Substitutions in a nanobody directed against a Nitrospira DUF2132 protein

A glutamate stood out as the only acidic residue in a largely helical site otherwise rich in threonines and aliphatic side chains. The site belonged to a DUF2132 domain-containing protein from an unclassified Nitrospira, and the binder was a nanobody (VHH) of 115 residues. Every structure described here, and every gain, loss or absence of change, was computed rather than measured.

Target sequence: MNQPHAITHPRDPLHGVTLETIVTTLVARHGWATLGARVPIRCFRHHPTIQSSLTFLRKTPWARKRVEQMFVEELP

Starting nanobody: QVQLQESGGGLVQPGGSLRLSCAASGSISSFLAVGWYRQPPGKQREWVATISRSGLINYADSVKGRFAISRDNAKNTVYLQMNDLKPEDTAVYYCNALGLSSESWGQGTQVTVSS

Structure prediction before any mutation:
């Protein structure tokens, strides 16, 4: 009741958060099997490592965006 | 491969506290994350808490506010302070270290919360 109605730009919830931290957090929380089910990319499903996942995501903007969205959705 | 060894488990009454330690045979500051998992009797292993190399800390909803993860890089040790323990916290607790291309697990320490 106490908040005014205003048009706000979304804060950047990823400010200062590296892709490494994002992937590491998701892998620790969910494990590779669950992560690969939710974001069905080969680097999460076939011999996954954080190194190979970072390599792929840095080259693949659509996949990176999907992973970043999953992380943002799970922020407290 | 870094070796991990948990300690500090035991039998405790509900409402009690325990502090788990995880000693690493090498530098923990080089891992991307270190954390704690647990396997309750008859259930799958589940995530408890993680601290990333950047210092980001996350907890499972079931332990938030009761458990605190920390690390001491100089001693190569990760800690889990467990307060207000409940019977559902009964499990084998495992330390984990997650690297770029590898993952290390400890042998586990039993925590039993019972009257």
């Amino acid at each position: 009741m106490n908040q005014p109605h205003a048009i706000t730009h979304p804060r950047d919830p990823l400010h200062g958060v590296t892709l490494e931290t994002i992937v590491t957090t998701l892998v620790a929380r969910h494990g590779w099997a669950t992560l690969g089910a939710r974001v069905p990319i080969r680097c999460f499903r076939h011999h996954p490592t954080i190194q190979s996942s970072l390599t792929f995501l840095r080259k693949t903007p659509w996949a990176r965006k999907r992973v970043e969205q999953m992380f943002v959705e799970e922020l407290p | 491969q870094v070796q991990l060894q948990e300690s500090g488990g035991g039998l405790v009454q509900p409402g009690g506290s325990l502090r788990l330690s995880c000693a690493a045979s090498g530098s923990i500051s080089s891992f991307l994350a270190v954390g704690w998992y647990r396997q309750p009797p008859g259930k799958q292993r589940e995530w408890v808490a993680t601290i990333s190399r950047s210092g980001l800390i996350n907890y499972a909803d079931s332990v938030k506010g009761r458990f605190a993860i920390s690390r001491d890089n100089a001693k190569n040790t990760v800690y889990l302070q467990m307060n207000d323990l409940k019977p559902e916290d009964t499990a084998v607790y495992y330390c984990n270290a997650l690297g770029l291309s590898s993952e290390s697990w400890g042998q586990g320490t039993q925590v039993t919360v019972s009257s």

Residues are numbered sequentially along each chain, without an antibody numbering scheme. In the starting model, Leu32 of CDR1 lay against target Glu20, Thr24 and Ile50. In CDR2, Arg53 formed a salt bridge with target Glu20, Ser54 hydrogen-bonded to Thr21, Thr50 rested on Ala28, and Leu56 met Thr21 and Phe71. In CDR3, Leu98 covered target Val27 and Ile50, Leu100 paired its backbone with those of Ile50 and Gln51 while leaning on the latter, and Ser101 hydrogen-bonded to Gln51. The framework also took part, with Tyr37 hydrogen-bonded to the backbone of target Ala28 and Trp47 lying against Arg29. Each variant was built on, and compared with, the best design so far, here called the template.

(1) The T50I+L100E+S101L variant was set against the template, and its predicted binding to the target was far inferior. No reliable binding arrangement emerged, so the new contacts could not be described. The substitutions enlarged the CDR2 residue facing target Ala28, put a charge where CDR3 met Ile50 and Gln51, and removed the hydroxyl of Ser101, a hydrogen-bonding partner of target Gln51. Crowding, the cost of burying a carboxylate or the lost polar group could each have been responsible. None of the three was kept.

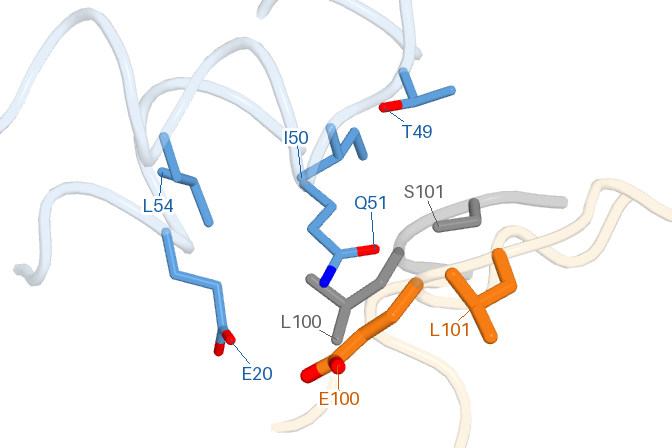
L100E and S101L, with the variant laid onto the template's pose near target Glu20, Thr49, Ile50, Gln51 and Leu54; old side chains are gray, new ones orange and target residues blue. The close-ups each come from a single predicted structure, whose polar contacts are dashed; the description keeps to bonds found in a majority of the models.

(2) The I28V mutant was expected to bind the target much as the template did. This CDR1 position made no persistent contact with the target as either isoleucine or the smaller valine. Binder Leu32 lost its packing against target Thr24, at no evident cost, and the template was retained.

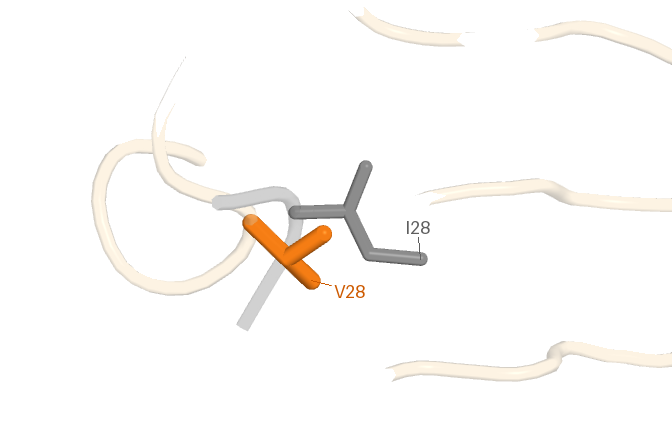
I28V, with no target residue close enough to be drawn.

(3) Following S54R, computed affinity for the target was maintained at about the template's level. The CDR2 serine had hydrogen-bonded to target Thr21, whereas the long, flexible arginine only grazed Thr18 and Thr21. The hydrogen bond therefore appeared either to be worth little or to be easily offset. Ser54 stayed in the template.

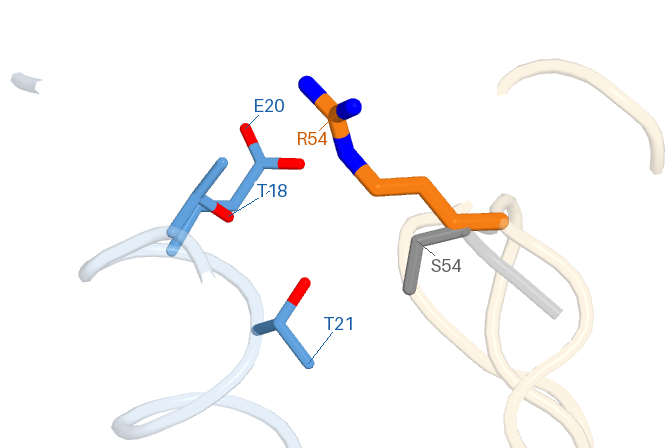
S54R beside target Thr18, Glu20 and Thr21.

(4) When the L32I+L98F+L100I variant was compared with the template, its modelled binding was far inferior. All three leucines, one in CDR1 and two in CDR3, had engaged target Ile50, and after their replacement the nanobody could not be placed on the target with any certainty. Isoleucine branches closer to the backbone than leucine, and phenylalanine is larger and flatter, which suggested that shape mattered here as well as hydrophobicity. No single substitution could be blamed, and the set was discarded.

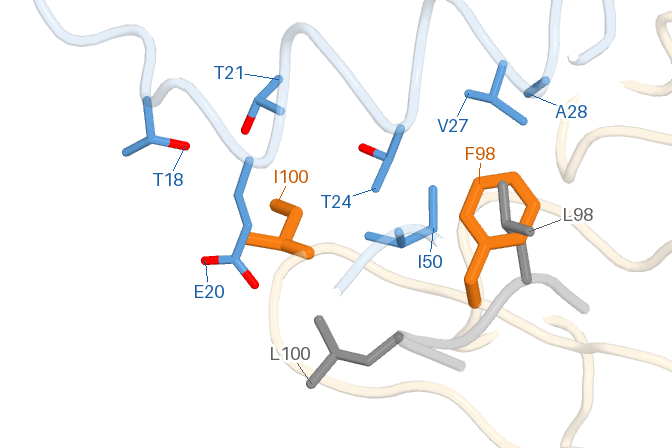
L98F and L100I with target Thr18, Glu20, Thr21, Thr24, Val27, Ala28 and Ile50.

(5) The S54N+S101N+E103Q mutant was predicted to bind the target more avidly than the template. In CDR2, Asn54 preserved the serine's hydrogen bond to target Thr21. In CDR3, Asn101 kept the hydrogen bond to target Gln51 and also packed against it, while Gln103 brushed target Trp32 where the glutamate had made no lasting contact. Binder Leu98 additionally gained packing on target Ala28. A closer CDR3 fit or the removal of a negative charge may have helped, although the effects were not separated. All three substitutions entered the template.

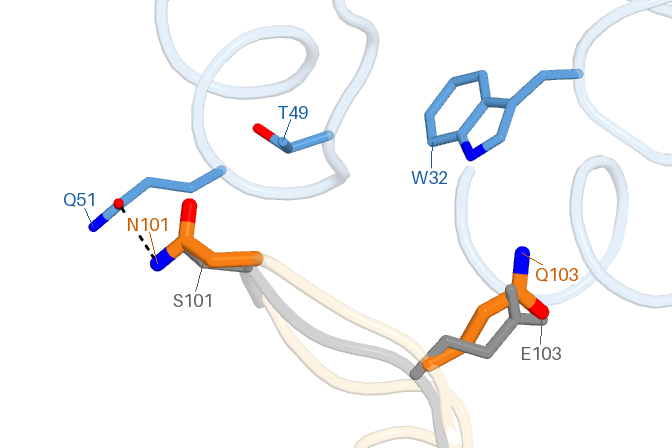
S101N and E103Q near target Trp32, Thr49 and Gln51.

(6) With the new template as reference, predicted affinity following S52T+N54R+N58S was essentially maintained. Within CDR2, Thr52 came just within reach of target Thr21, Thr24 and Thr25, where serine had made no regular contact. Arg54 exchanged the hydrogen bond to target Thr21 for packing on Thr18, and Ser58 kept the asparagine's faint contact with Thr25 but not that with Arg29. Elsewhere, binder Leu56 settled against target Thr21 and Phe71, and Asn101 gained a hydrogen bond to target Thr49. These rearrangements brought no net benefit, and the substitutions were not adopted.

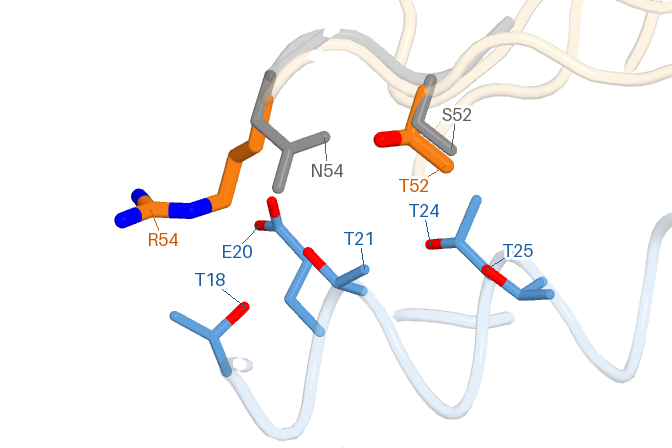
N54R and S52T with target Thr18, Glu20, Thr21, Thr24 and Thr25.

(7) The L56A variant was set against the template, and its computed binding was practically indistinguishable. In this template, Leu56 of CDR2 only skimmed target Thr21 and Thr25, and alanine had no consistent contact at all. Since most of the side chain could be removed without penalty, the position seemed peripheral. Leucine was left in place.

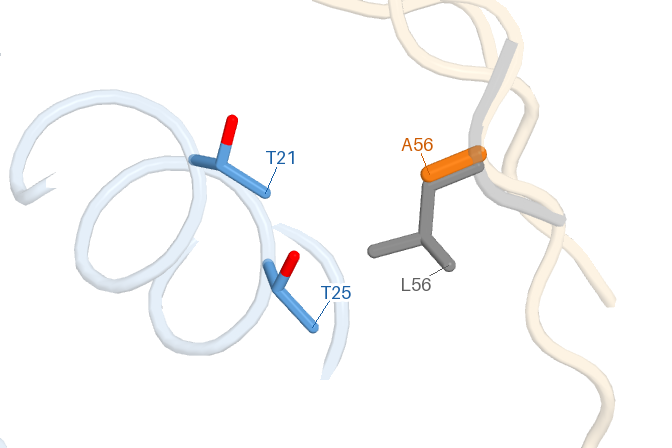
L56A near target Thr21 and Thr25.

(8) The N54D mutant was expected to bind about as well as the template. Aspartate, similar in shape to asparagine, retained the hydrogen bond from CDR2 to target Thr21, and both it and binder Leu56 gained packing on that threonine. Position 54 had now accepted either charge, as might be expected of a partly solvent-exposed residue. The template kept Asn54.

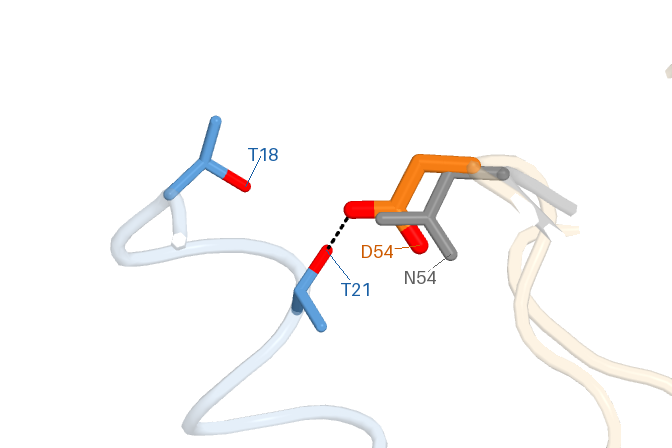
N54D beside target Thr18 and Thr21.

(9) Modelled affinity following L56F remained close to that of the template. The aromatic ring packed against target Thr21 and Phe71, replacing the leucine's marginal contacts, and binder Asn58 gained packing on target Thr25. Binder Leu98, however, lost its packing on target Ala28. Together with the alanine result, this implied that side-chain size at this CDR2 position mattered little, and phenylalanine was not taken forward.

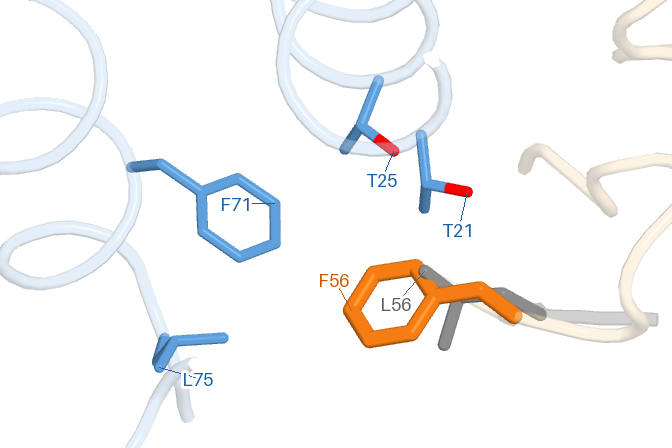
L56F with target Thr21, Thr25, Phe71 and Leu75.

(10) Set against the template, the R53D variant showed far inferior predicted binding. The CDR2 arginine had formed a salt bridge with target Glu20, whereas aspartate made no sustained contact with the target. A new hydrogen bond from binder Asn101 to target Thr49 did not compensate. Because the substitution was made alone, the loss could be assigned to position 53, probably through both the broken ion pair and repulsion between carboxylates. Arg53 was retained.

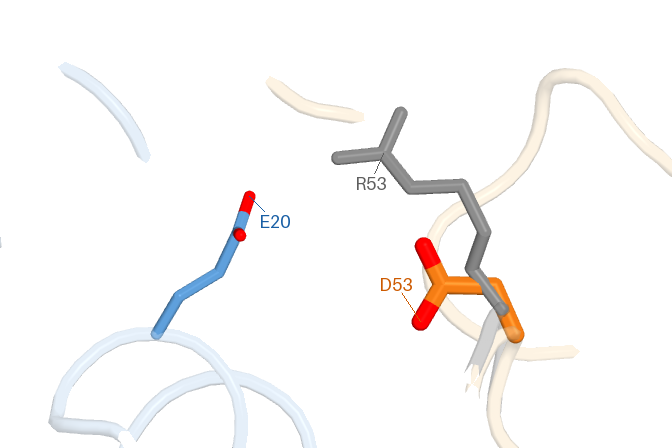
R53D and target Glu20.

(11) The S52L mutant was predicted to bind more avidly than the template. Serine at this CDR2 position had made no stable contact, but leucine packed against target Thr21 and Thr24, about one helical turn apart. Threonines carry methyl groups as well as hydroxyls, so they can offer a modest nonpolar surface. Leucine apparently had the length to cover it, whereas the threonine of variant 6 had scarcely reached it. Leu52 became part of the template.

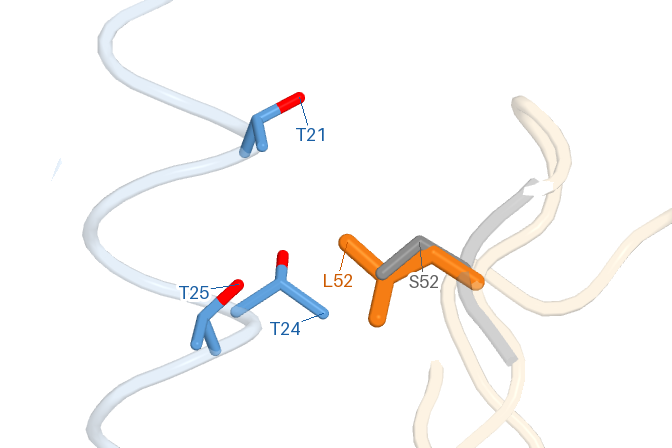
S52L beside target Thr21, Thr24 and Thr25.

(12) Following L32Y+L56D+L100M, computed affinity decreased relative to the updated template. Tyr32 in CDR1 kept the leucine's contacts with target Glu20 and Ile50 and added Thr24, while Asp56 in CDR2 remained marginal, grazing only Thr21. Met100 in CDR3 preserved the backbone hydrogen bonding and the packing on target Gln51, but no longer packed on Ile50. Binder Asn101 also lost its packing on target Gln51. A looser CDR3 fit was one plausible cause, though the tyrosine's bulk or the new charge could have contributed. The variant was set aside.

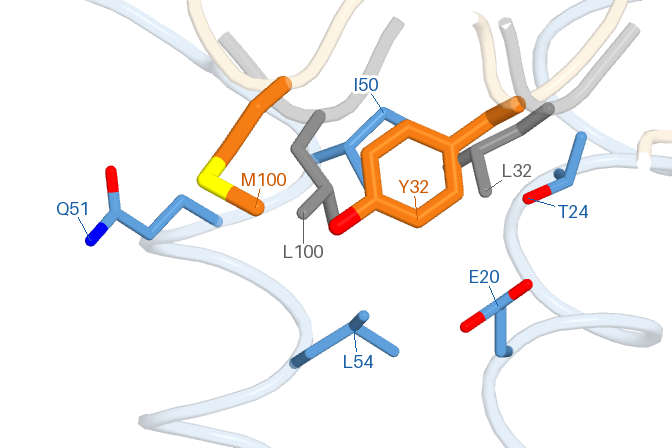
L100M and L32Y with target Glu20, Thr24, Ile50, Gln51 and Leu54.

(13) The L32K+L52V+R53Y variant was compared with the template, and its modelled binding was inferior. Lys32 still packed on target Glu20 and Ile50 and now formed a salt bridge with Glu20, while Tyr53 replaced the arginine's salt bridge with a hydrogen bond and packing. The shorter Val52 gave up the leucine's packing on target Thr21 and Thr24, leaving only light contact with Thr24 and Thr25. Supplying the positive charge from CDR1 thus seemed insufficient to offset the changes in CDR2, and the lysine may have carried its own cost. The template was unchanged.

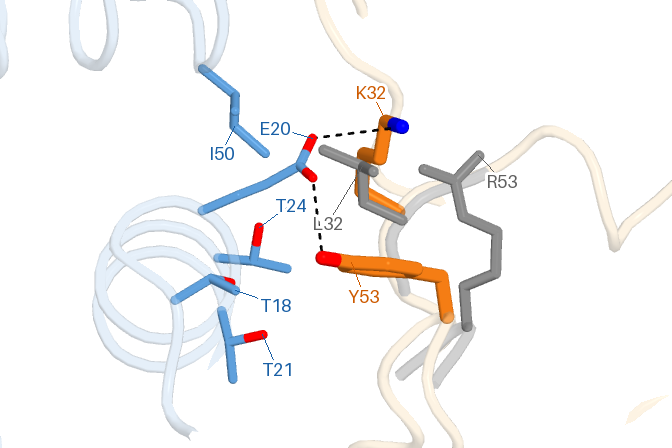
L32K and R53Y with target Thr18, Glu20, Thr21, Thr24 and Ile50.

(14) The L32K+L52F+G99S mutant was expected to bind far less avidly than the template. Lys32 again paired with target Glu20, but this time lost the packing on Ile50. Phe52 lay on target Thr24 and Thr25 instead of Thr21 and Thr24, and binder Asn54 lost its hydrogen bond to Thr21. Ser99 in CDR3, like the glycine before it, made only glancing contact with target Ile50. The ring may have displaced CDR2, or serine may have disfavored a backbone conformation open to glycine, but the contacts alone did not explain the size of the loss. None of the substitutions was kept.

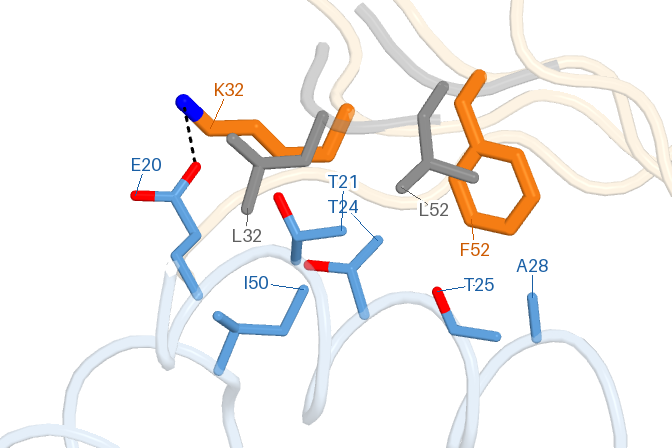
L32K and L52F with target Glu20, Thr21, Thr24, Thr25, Ala28 and Ile50.

(15) With the template as reference, predicted affinity decreased following R53Y+N54F+L100F. In CDR2, Tyr53 hardly reached target Glu20, leaving it without the salt bridge, and Phe54 packed on Thr21 in place of the hydrogen bond. In CDR3, Phe100 kept the backbone pairing and extended the leucine's packing on target Ile50 and Gln51 to Glu20 and Leu54. The lost polar interactions, particularly the ion pair, probably outweighed any benefit of the added packing, although the effect of Phe100 alone remained unknown. The variant was not adopted.

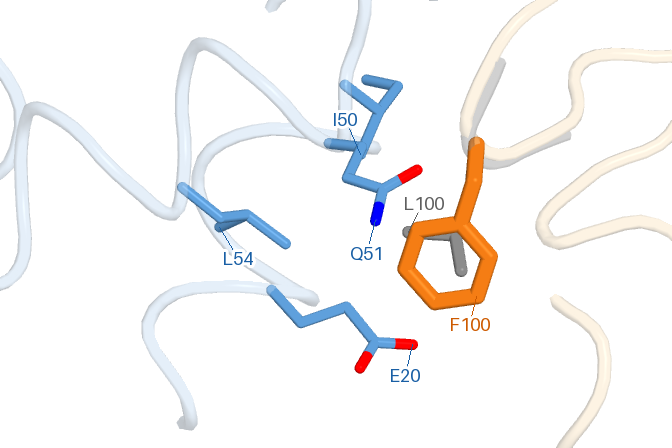
L100F with target Glu20, Ile50, Gln51 and Leu54.

(16) The S102G variant was set against the template, and its computed binding was effectively indistinguishable. Neither serine nor glycine at this CDR3 position held a contact with the target, and any added loop flexibility had no apparent consequence. Serine was retained.

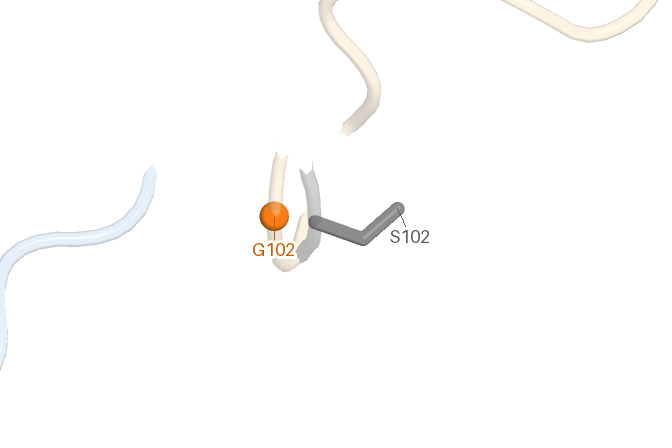
S102G, with no target residue near enough to be shown.

The best design overall was variant 11, which carried S52L+S54N+S101N+E103Q and was predicted to bind far better than the starting nanobody. Its interface was modelled with confidence, and in that final model Asn101 packed on target Gln51 while directing its hydrogen bond to Thr49.

Final nanobody: QVQLQESGGGLVQPGGSLRLSCAASGSISSFLAVGWYRQPPGKQREWVATILRNGLINYADSVKGRFAISRDNAKNTVYLQMNDLKPEDTAVYYCNALGLNSQSWGQGTQVTVSS

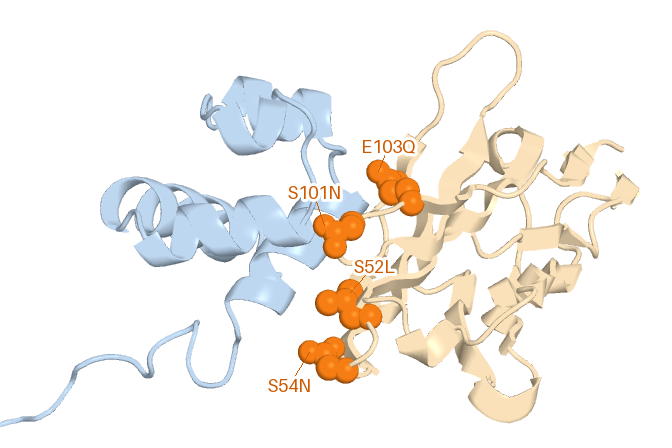
The whole final complex, with the target in pale blue, the binder in pale orange and the side chains that differ from the start as orange spheres.

Taken together, the predictions favored a binder that met target Glu20 with arginine at position 53 and covered target Thr21 and Thr24 with leucine at position 52. These were the clearest preferences, since each rested on a single substitution. Around target Ile50, the favored arrangement had leucines at binder positions 32, 98 and 100, backbone pairing from position 100, and asparagine at 101 beside target Thr49 and Gln51, although this evidence came from combined substitutions. Binder Tyr37, Trp47 and Thr50 completed the interface at target Ala28 and Arg29 but were not tested individually. Binder positions 28, 54, 56 and 102 tolerated every single substitution tried.

The predictions argued most directly against an acidic residue at binder position 53. They also disfavored the combinations that put tyrosine there, exchanged Leu52 for valine or phenylalanine, or replaced the leucines around target Ile50, even with other hydrophobic residues. Additional contacts were not sufficient in themselves: the models favored a preserved salt bridge alongside aliphatic side chains of suitable length and shape.